Our target is a DUF4054 domain-containing protein from Oscillospiraceae: MSLKNVTDRFLMLSGLGESDLKRWTPLCRDSLEYIESRLKNKDNSNENVCRISSAAAALAYYSYCLTTGTSGNPKRFKAGDIEIEQDYTQLTESAKALWLCEKEKISDLLKEEGFYFGRIIT

Our starting binder is a nanobody: QVQLQESGGGLVQPGGSLRLSCAASGSIFSSNFMGWYRQAPGKQREPVAISILGSFLFYAEPVKGRFTISRDNAQNKVYLQMNSLKPEDTAVYYCWLDEPFGDDESWGQGTQVTVSS

In silico complex, binder last:
Amino acid sequence: MSLKNVTDRFLMLSGLGESDLKRWTPLCRDSLEYIESRLKNKDNSNENVCRISSAAAALAYYSYCLTTGTSGNPKRFKAGDIEIEQDYTQLTESAKALWLCEKEKISDLLKEEGFYFGRIIT
Amino acid sequence: QVQLQESGGGLVQPGGSLRLSCAASGSIFSSNFMGWYRQAPGKQREPVAISILGSFLFYAEPVKGRFTISRDNAQNKVYLQMNSLKPEDTAVYYCWLDEPFGDDESWGQGTQVTVSS
């Protein structure tokens, strides 16, 4: 899987710039590897690689939001004369919801947990 | 559903140490999200220390260098070593688990940590 696809999407999700990639590429890499450990097959079509990369970016973004919450203060920013304060709890909840959505989109690629040997085969 | 049980809270003097423990009821692999949150009276619950994907450890700024999260995957336990405790660390501490491929996050019942002279 292409790490670049993951980092590109992570930057889109986080709003960070390419100057931040040195700091956050390891998180993106580990998120991709975590998902790859759960895949049925190591070889995947280009379409499947795109879906996997999108899910890995969402997981990395959720992880990033968890770390932003540990840094303390809410961010403040301006849009013209209006000051907007981000709520880190809401950002983290939205990031988790995005991850769950992306996880579902790759559910056909994941190892089957509902079936056994060691889960029941129907 | 994983059940979490915390232990190790109590009363301690400033500068003292405590070790919190969190036992999980099921098998947990090193790639899980695990951590500690805290809530002081009148404040929102905040993250303290989080272990992500088995390889990343994140600490809130007020606790960096004083607190250390660790885990024992064989025993399915997570620990929080708290050194150089300050009155500002007084809170209820909650163990937290979230499995990215699981259904729901799990929280412990909380353990009181009180730092006062």

The site is mostly helical. The binder's CDR2 lies along target Leu27, Asp30 and Thr67, Phe33 of CDR1 rests on target Leu59, Tyr62 and Leu66, and CDR3 reaches target Tyr34, Lys96, Trp99 and Lys103. Every structure and binding outcome here comes from computation, and none is measured. Mutations are always in the binder, numbered sequentially along its chain.

We begin with Ile52Gln, Pro100Met and Glu105Tyr, and this form is predicted to grip the target less tightly than the start. Gln52 trades contact with target Leu66 for a hydrogen bond to Ser63. Met100 no longer nestles against target Trp99, and Tyr105 cannot keep the salt bridge to target Lys96.

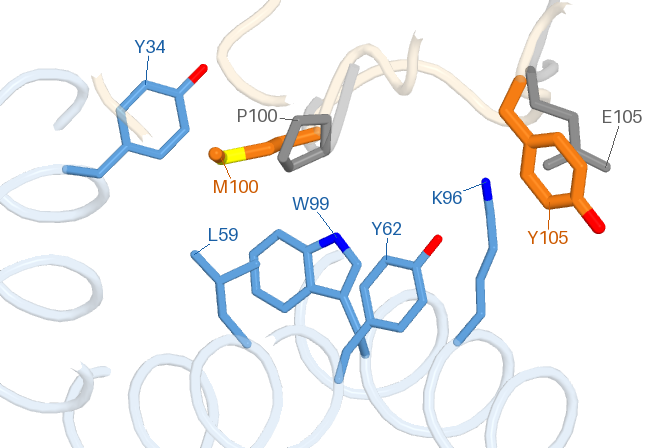
Pro100Met and Glu105Tyr near target Tyr34, Lys96 and Trp99, with old side chains gray, new ones orange and target residues blue. Each close-up shows one of several predicted models, with close polar atoms joined by dashes; the text goes by what most predictions agree on, which may be fewer bonds.

Once Leu53Ile, Phe56Ile and Phe58His are made, the modelled interaction is undermined. His58 gains hydrogen bonds to target Thr67 and Thr70, but Ile56 holds only target Leu27, giving up Pro26 and Asp30. The new polar contacts may not repay the lost aromatic surface.

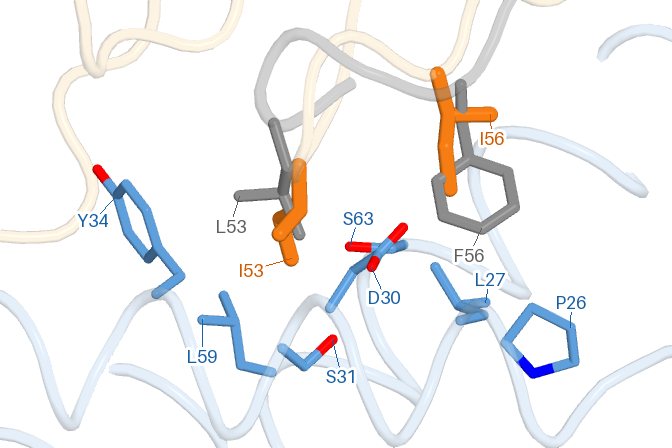
Leu53Ile and Phe56Ile beside target Pro26, Leu27, Asp30 and Tyr34.

The next candidate carries Phe29Ala, Leu53Lys and Gly102Ser, and is predicted to be much the stronger binder. It becomes the current lead. Lys53 touches only target Asp30, Ala29 has no steady contact, and Ser102 merely grazes the target, so these contacts hardly explain the gain. The binder does settle differently, bringing Phe56 onto target Trp24 and Ile52 onto Thr67.

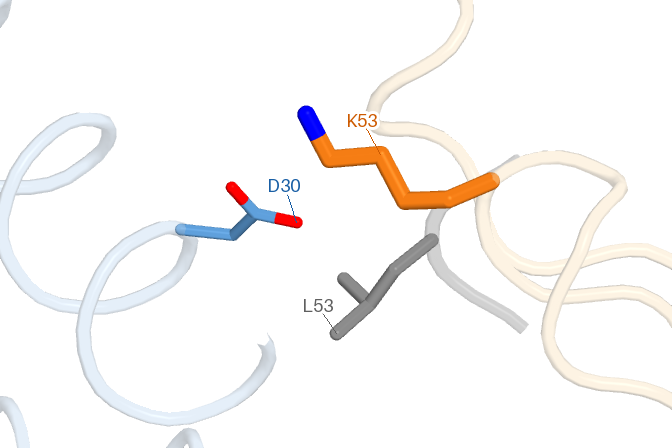
Leu53Lys beside target Asp30, with the old binder laid onto the new pose.

Predicted binding under Phe33Leu, Ile52Tyr and Asp98Pro is severely impaired, and no reliable arrangement emerges. Phe33 had covered target Leu59, Tyr62 and Leu66, while Asp98 bonded to target Tyr62 and Lys96. Proline can make neither bond, though any of these mutations could be responsible.

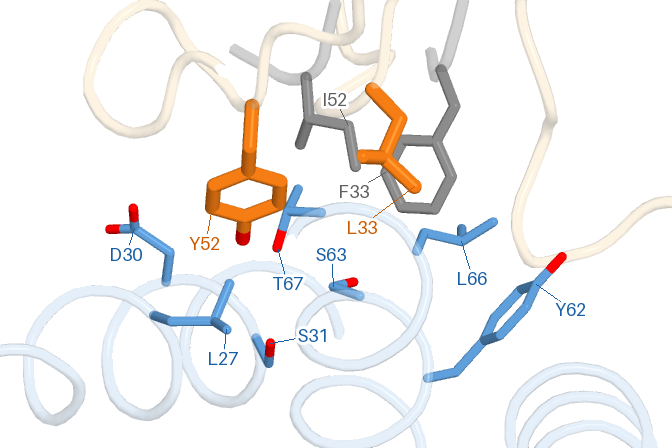
Ile52Tyr and Phe33Leu near target Tyr62, Ser63, Leu66 and Thr67.

Given Ser31Gln, Phe56Met and Asp98Glu, computed binding drops sharply. Glu98 keeps the aspartate's partners, and Gln31 adds a backbone hydrogen bond with target Tyr34. Met56, however, loses target Trp24 and Thr67, and the repositioned binder pulls Ile52 off target Leu66 and Thr67.

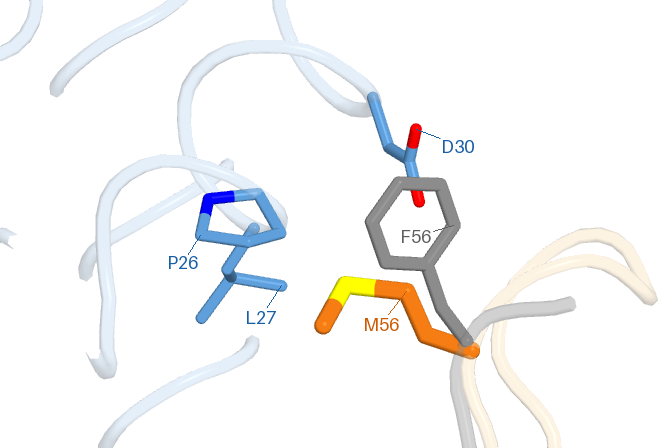
Phe56Met near target Pro26, Leu27 and Asp30, with the old binder laid onto the new pose.

Here is the prediction for Phe56Asp, Phe58Tyr and Asp98Glu: binding is far down. Asp56 replaces a hydrophobic ring with a negative charge close to target Asp30, which probably repels it. Tyr58 keeps target Thr67 but loses Thr68 and Tyr88.

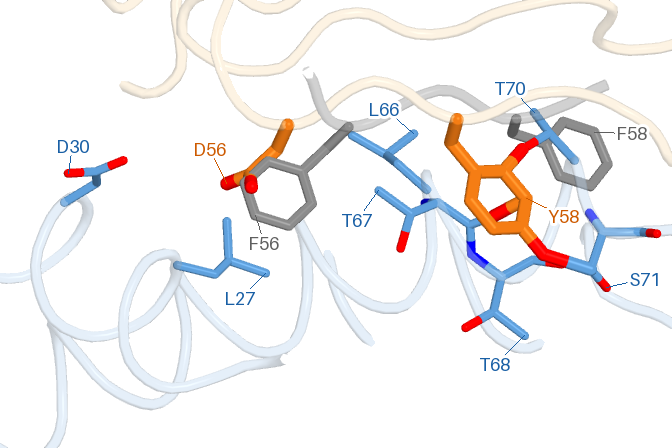
Phe58Tyr and Phe56Asp near target Leu27, Asp30, Thr67 and Thr68.

The form with Leu57Trp, Phe101Pro and Asp103Ser is expected to grip far less tightly, and it has no dependable placement. Phe101 had filled a pocket lined by target Tyr34, Ile35, Arg38, Trp99, Lys103 and Leu110, probably too deep for proline. Serine also removes the charge that paired with target Lys103.

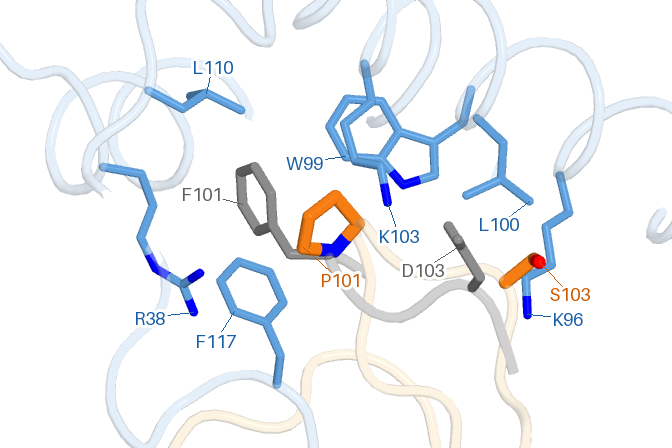
Phe101Pro and Asp103Ser laid onto the earlier pose, near target Arg38, Trp99, Lys103 and Leu110.

Once Lys53Phe, Asp98Glu and Phe101Met are made, the predicted interaction is strengthened, and this candidate becomes the current lead. Phe53 spreads beyond target Asp30 to Leu27, Ser31, Tyr34 and Leu59. The longer Glu98 leans on target Tyr62 while keeping its polar bonds. Flexible Met101 fills the same pocket and adds a backbone hydrogen bond with target Tyr34. Any of these could contribute, as could a shift in the binder's position.

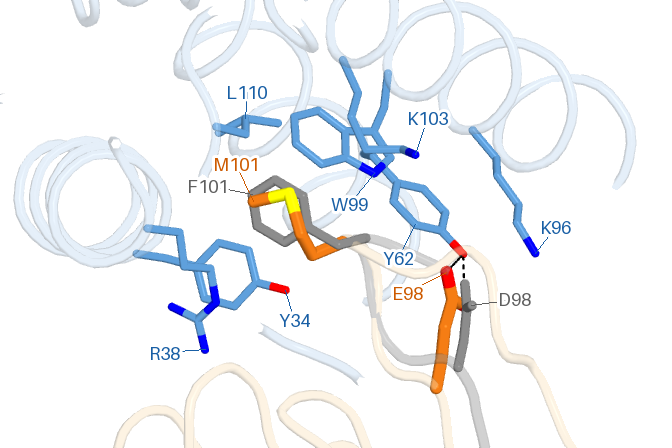
Phe101Met and Asp98Glu among target Tyr34, Tyr62, Lys96, Trp99 and Leu110.

Built from that lead, the Phe58His, Asp103Glu and Glu105Arg candidate is modelled as the weaker binder. His58 bonds to the backbone of target Thr67 but gives up Trp24 and Thr70. Both of the replaced acids had paired with target Lys96. Now Glu103 turns to target Lys103, and Arg105, although it finds target Glu93, puts a positive charge beside Lys96.

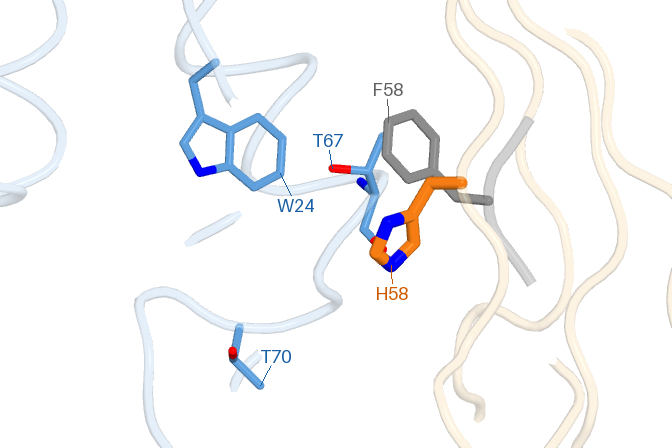
Phe58His near target Trp24, Thr67 and Thr70.

Predicted binding under Met34Asp, Phe56His and Pro100Leu is about preserved, and the current lead stays. His56 keeps the phenylalanine's contacts and adds a hydrogen bond to target Asp30, suggesting that a flat polar ring can serve here. Leu100 holds target Tyr34 and Leu59 but leaves Trp99. Asp34 makes no lasting contact.

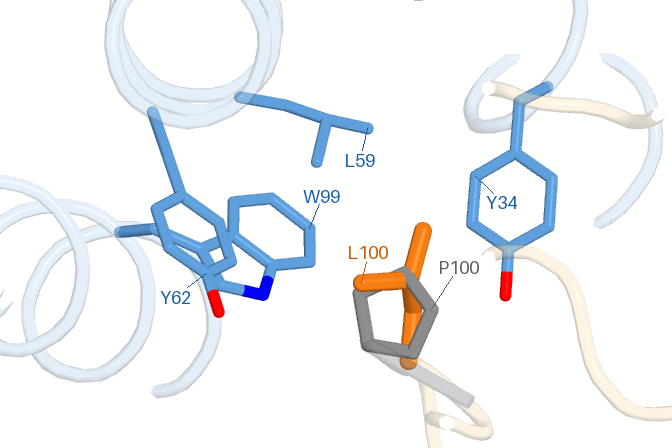
Pro100Leu near target Tyr34, Leu59 and Trp99.

Given Phe53Gln, Ser55Tyr and Met101Leu, modelled binding drops. Gln53 retreats to target Asp30 alone, a plausible cost, although lysine touched just as little in an earlier lead. Tyr55 keeps the hydrogen bond to target Asp30. Leu101 still occupies the pocket but loses the backbone bond with target Lys103.

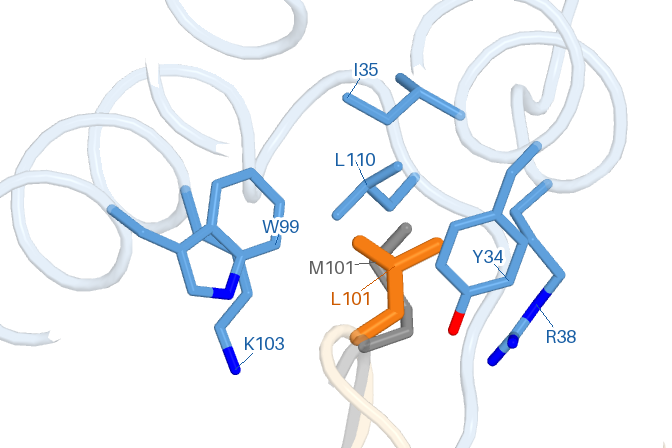
Met101Leu among target Tyr34, Ile35, Arg38, Trp99, Lys103 and Leu110.

For Ser30Gly, Phe56His and Pro100Leu, the computed call is that binding is down. The latter pair held level alongside Met34Asp, yet neither position 30 nor 34 of the binder steadily touches the target. Here Leu100 makes no backbone hydrogen bond and Met101 loses its bond with target Tyr34, so the difference may be indirect.

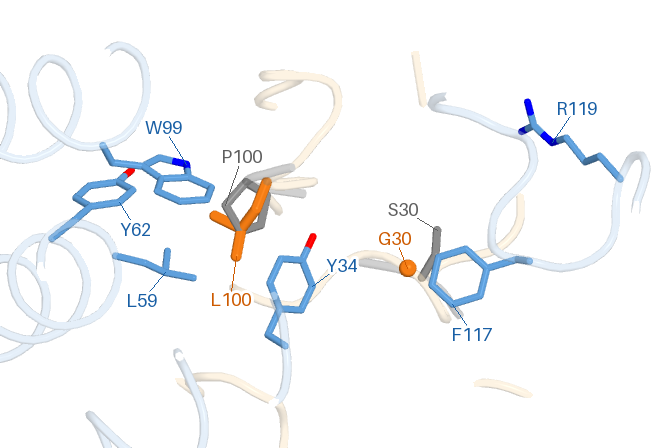
Pro100Leu and Ser30Gly with target Tyr34, Leu59, Trp99 and Phe117.

The Phe56Lys, Tyr59Asn and Pro100Ala form is predicted to grip less tightly. Lys56 retains only target Pro26 and forms no salt bridge with nearby Asp30. The small Ala100 falls short of target Leu59, while binder position 59 only brushes target Thr70 either way.

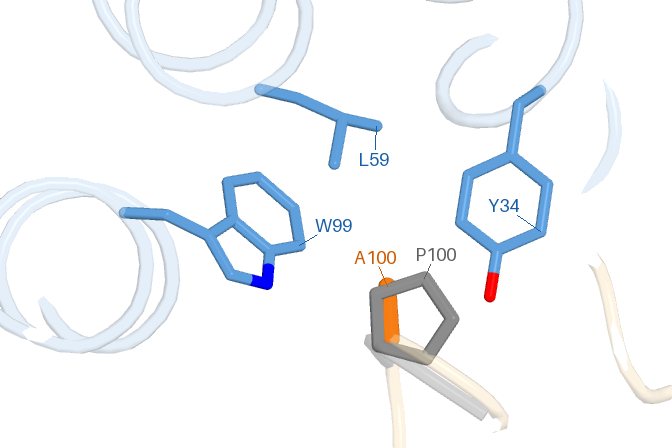
Pro100Ala near target Tyr34, Leu59 and Trp99.

Once Tyr59Phe, Glu98Arg and Pro100Val are made, the modelled interaction is badly undermined. Val100 keeps the proline's contacts, and Phe59 remains peripheral. The likeliest cause is Arg98, which abandons target Tyr62 and sets a like charge against target Lys96, where there had been a salt bridge.

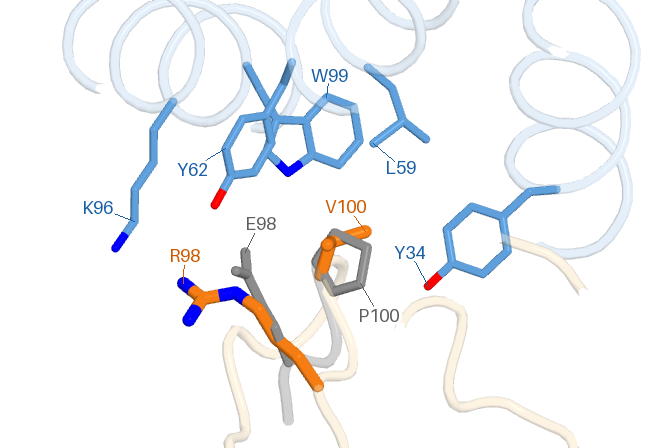
Pro100Val and Glu98Arg near target Tyr34, Tyr62, Lys96 and Trp99.

The candidate with Phe58Leu, Pro100Phe and Ser102Arg is predicted to be a much weaker binder. Leu58 loses target Trp24 and Thr70, and Arg102 scarcely reaches target Lys103. Phe100 extends to target Tyr62 and Leu66, but may crowd the binder's Phe33, which loses target Leu59.

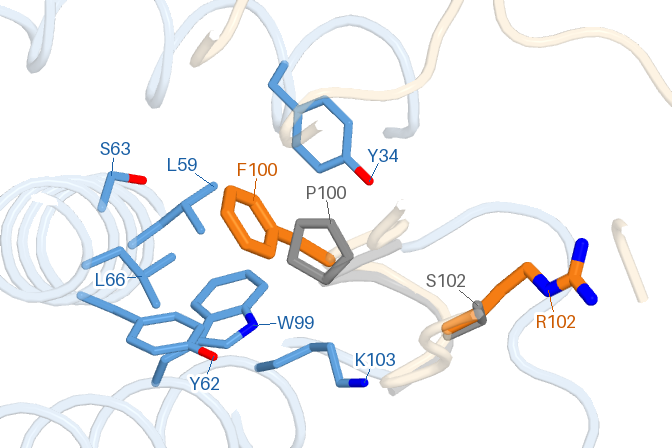
Pro100Phe and Ser102Arg near target Leu59, Tyr62, Leu66 and Lys103.

Computed binding under Phe53His, Phe58Gln and Glu99Tyr is greatly impaired. His53 misses the hydrophobic Leu27 and Leu59 of the target, and Gln58 keeps only target Thr67. Tyr99 loses the glutamate's hydrogen bond to target Tyr34 and finds no steady partner.

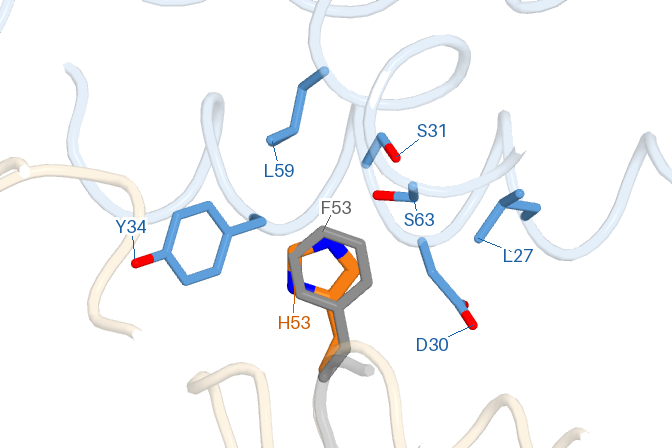
Phe53His near target Leu27, Asp30, Tyr34 and Leu59.

Given Ser30Ile, Phe56Leu and Phe58Leu, predicted binding falls. Ile30 stays clear of the target, while Leu56 keeps only target Leu27 and Leu58 only target Thr67. Both leucines are hydrophobic, so the breadth of a ring seems to matter. The backbone bond between binder Glu61 and target Thr70 also disappears.

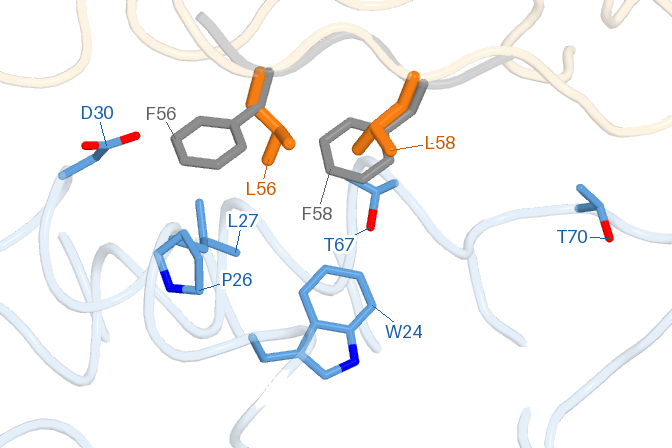
Phe58Leu and Phe56Leu near target Trp24, Leu27, Thr67 and Thr70.

Here is the prediction for Glu98Ile, Glu99Val and Pro100Trp: binding is far down. Removing the acids erases their bonds to target Tyr62, Lys96 and Tyr34. Bulky Trp100 leaves target Leu59 and Trp99 for Arg38, Lys103 and Leu110, around the pocket that Met101 already uses.

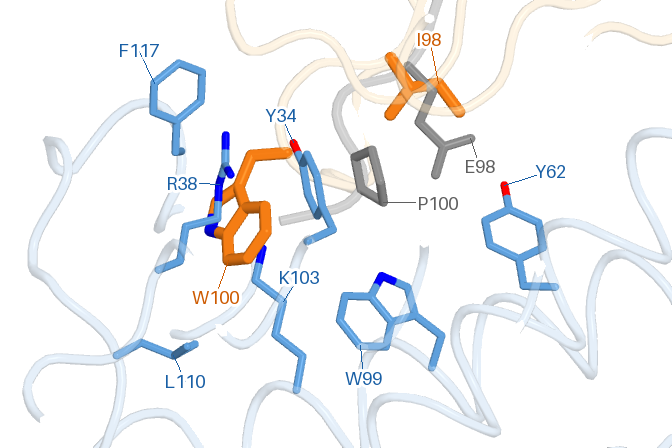
Pro100Trp and Glu98Ile near target Tyr34, Arg38, Tyr62 and Leu110.

The Met34Asp, Glu98Asp and Pro100Leu form is expected to grip about as tightly as the current lead, which stays. Asp98 still bonds to target Tyr62 and Lys96, suggesting that charge matters more than length. Leu100 keeps target Tyr34, Leu59 and the backbone bond with Trp99, and Asp34 again has no steady contact.

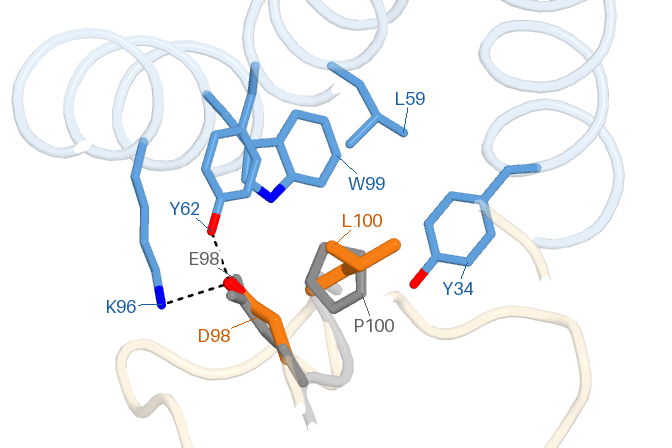
Pro100Leu and Glu98Asp near target Tyr34, Leu59, Tyr62 and Lys96.

The best design overall carries Phe29Ala, Leu53Phe, Asp98Glu, Phe101Met and Gly102Ser. It has a confidently modelled interface and is predicted to bind far better than the start: QVQLQESGGGLVQPGGSLRLSCAASGSIASSNFMGWYRQAPGKQREPVAISIFGSFLFYAEPVKGRFTISRDNAQNKVYLQMNSLKPEDTAVYYCWLEEPMSDDESWGQGTQVTVSS

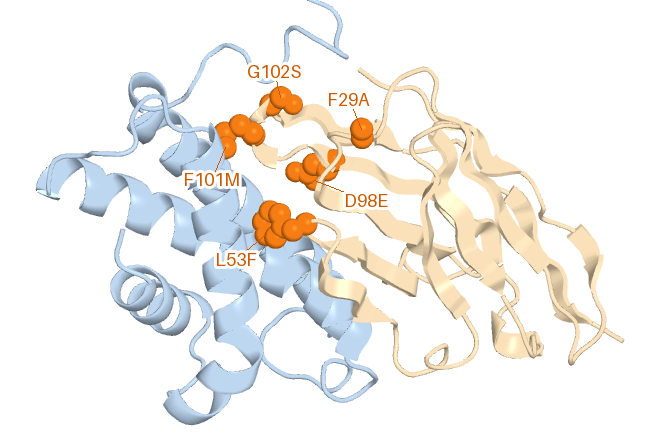
The whole final complex, with the target pale blue, the binder pale orange and side chains that differ from the start as orange spheres.

So what does this target want? The mutations came in groups, so each preference is an inference. In CDR2, the predictions favor phenylalanine at 58 against target Trp24, Thr67 and Thr70, and a flat ring at 56 over target Pro26, Leu27 and Asp30, with phenylalanine safer than histidine. Phenylalanine at 53 covers the neighboring patch well, though lysine also appeared in a lead. Phe33 of CDR1 is worth keeping over target Leu59, Tyr62 and Leu66.

In CDR3, the predictions favor an acid at 98 for target Tyr62 and Lys96, supported by acids at 103 and 105, and glutamate at 99 for target Tyr34. Position 100 suits proline and sometimes tolerates leucine, while 101 suits methionine or phenylalanine reaching toward target Ile35 and Leu110. They argue against positive charge beside target Lys96, negative charge facing target Asp30, nonaromatic side chains at 56 and 58, large aromatic rings at 100, and proline at 98 or 101.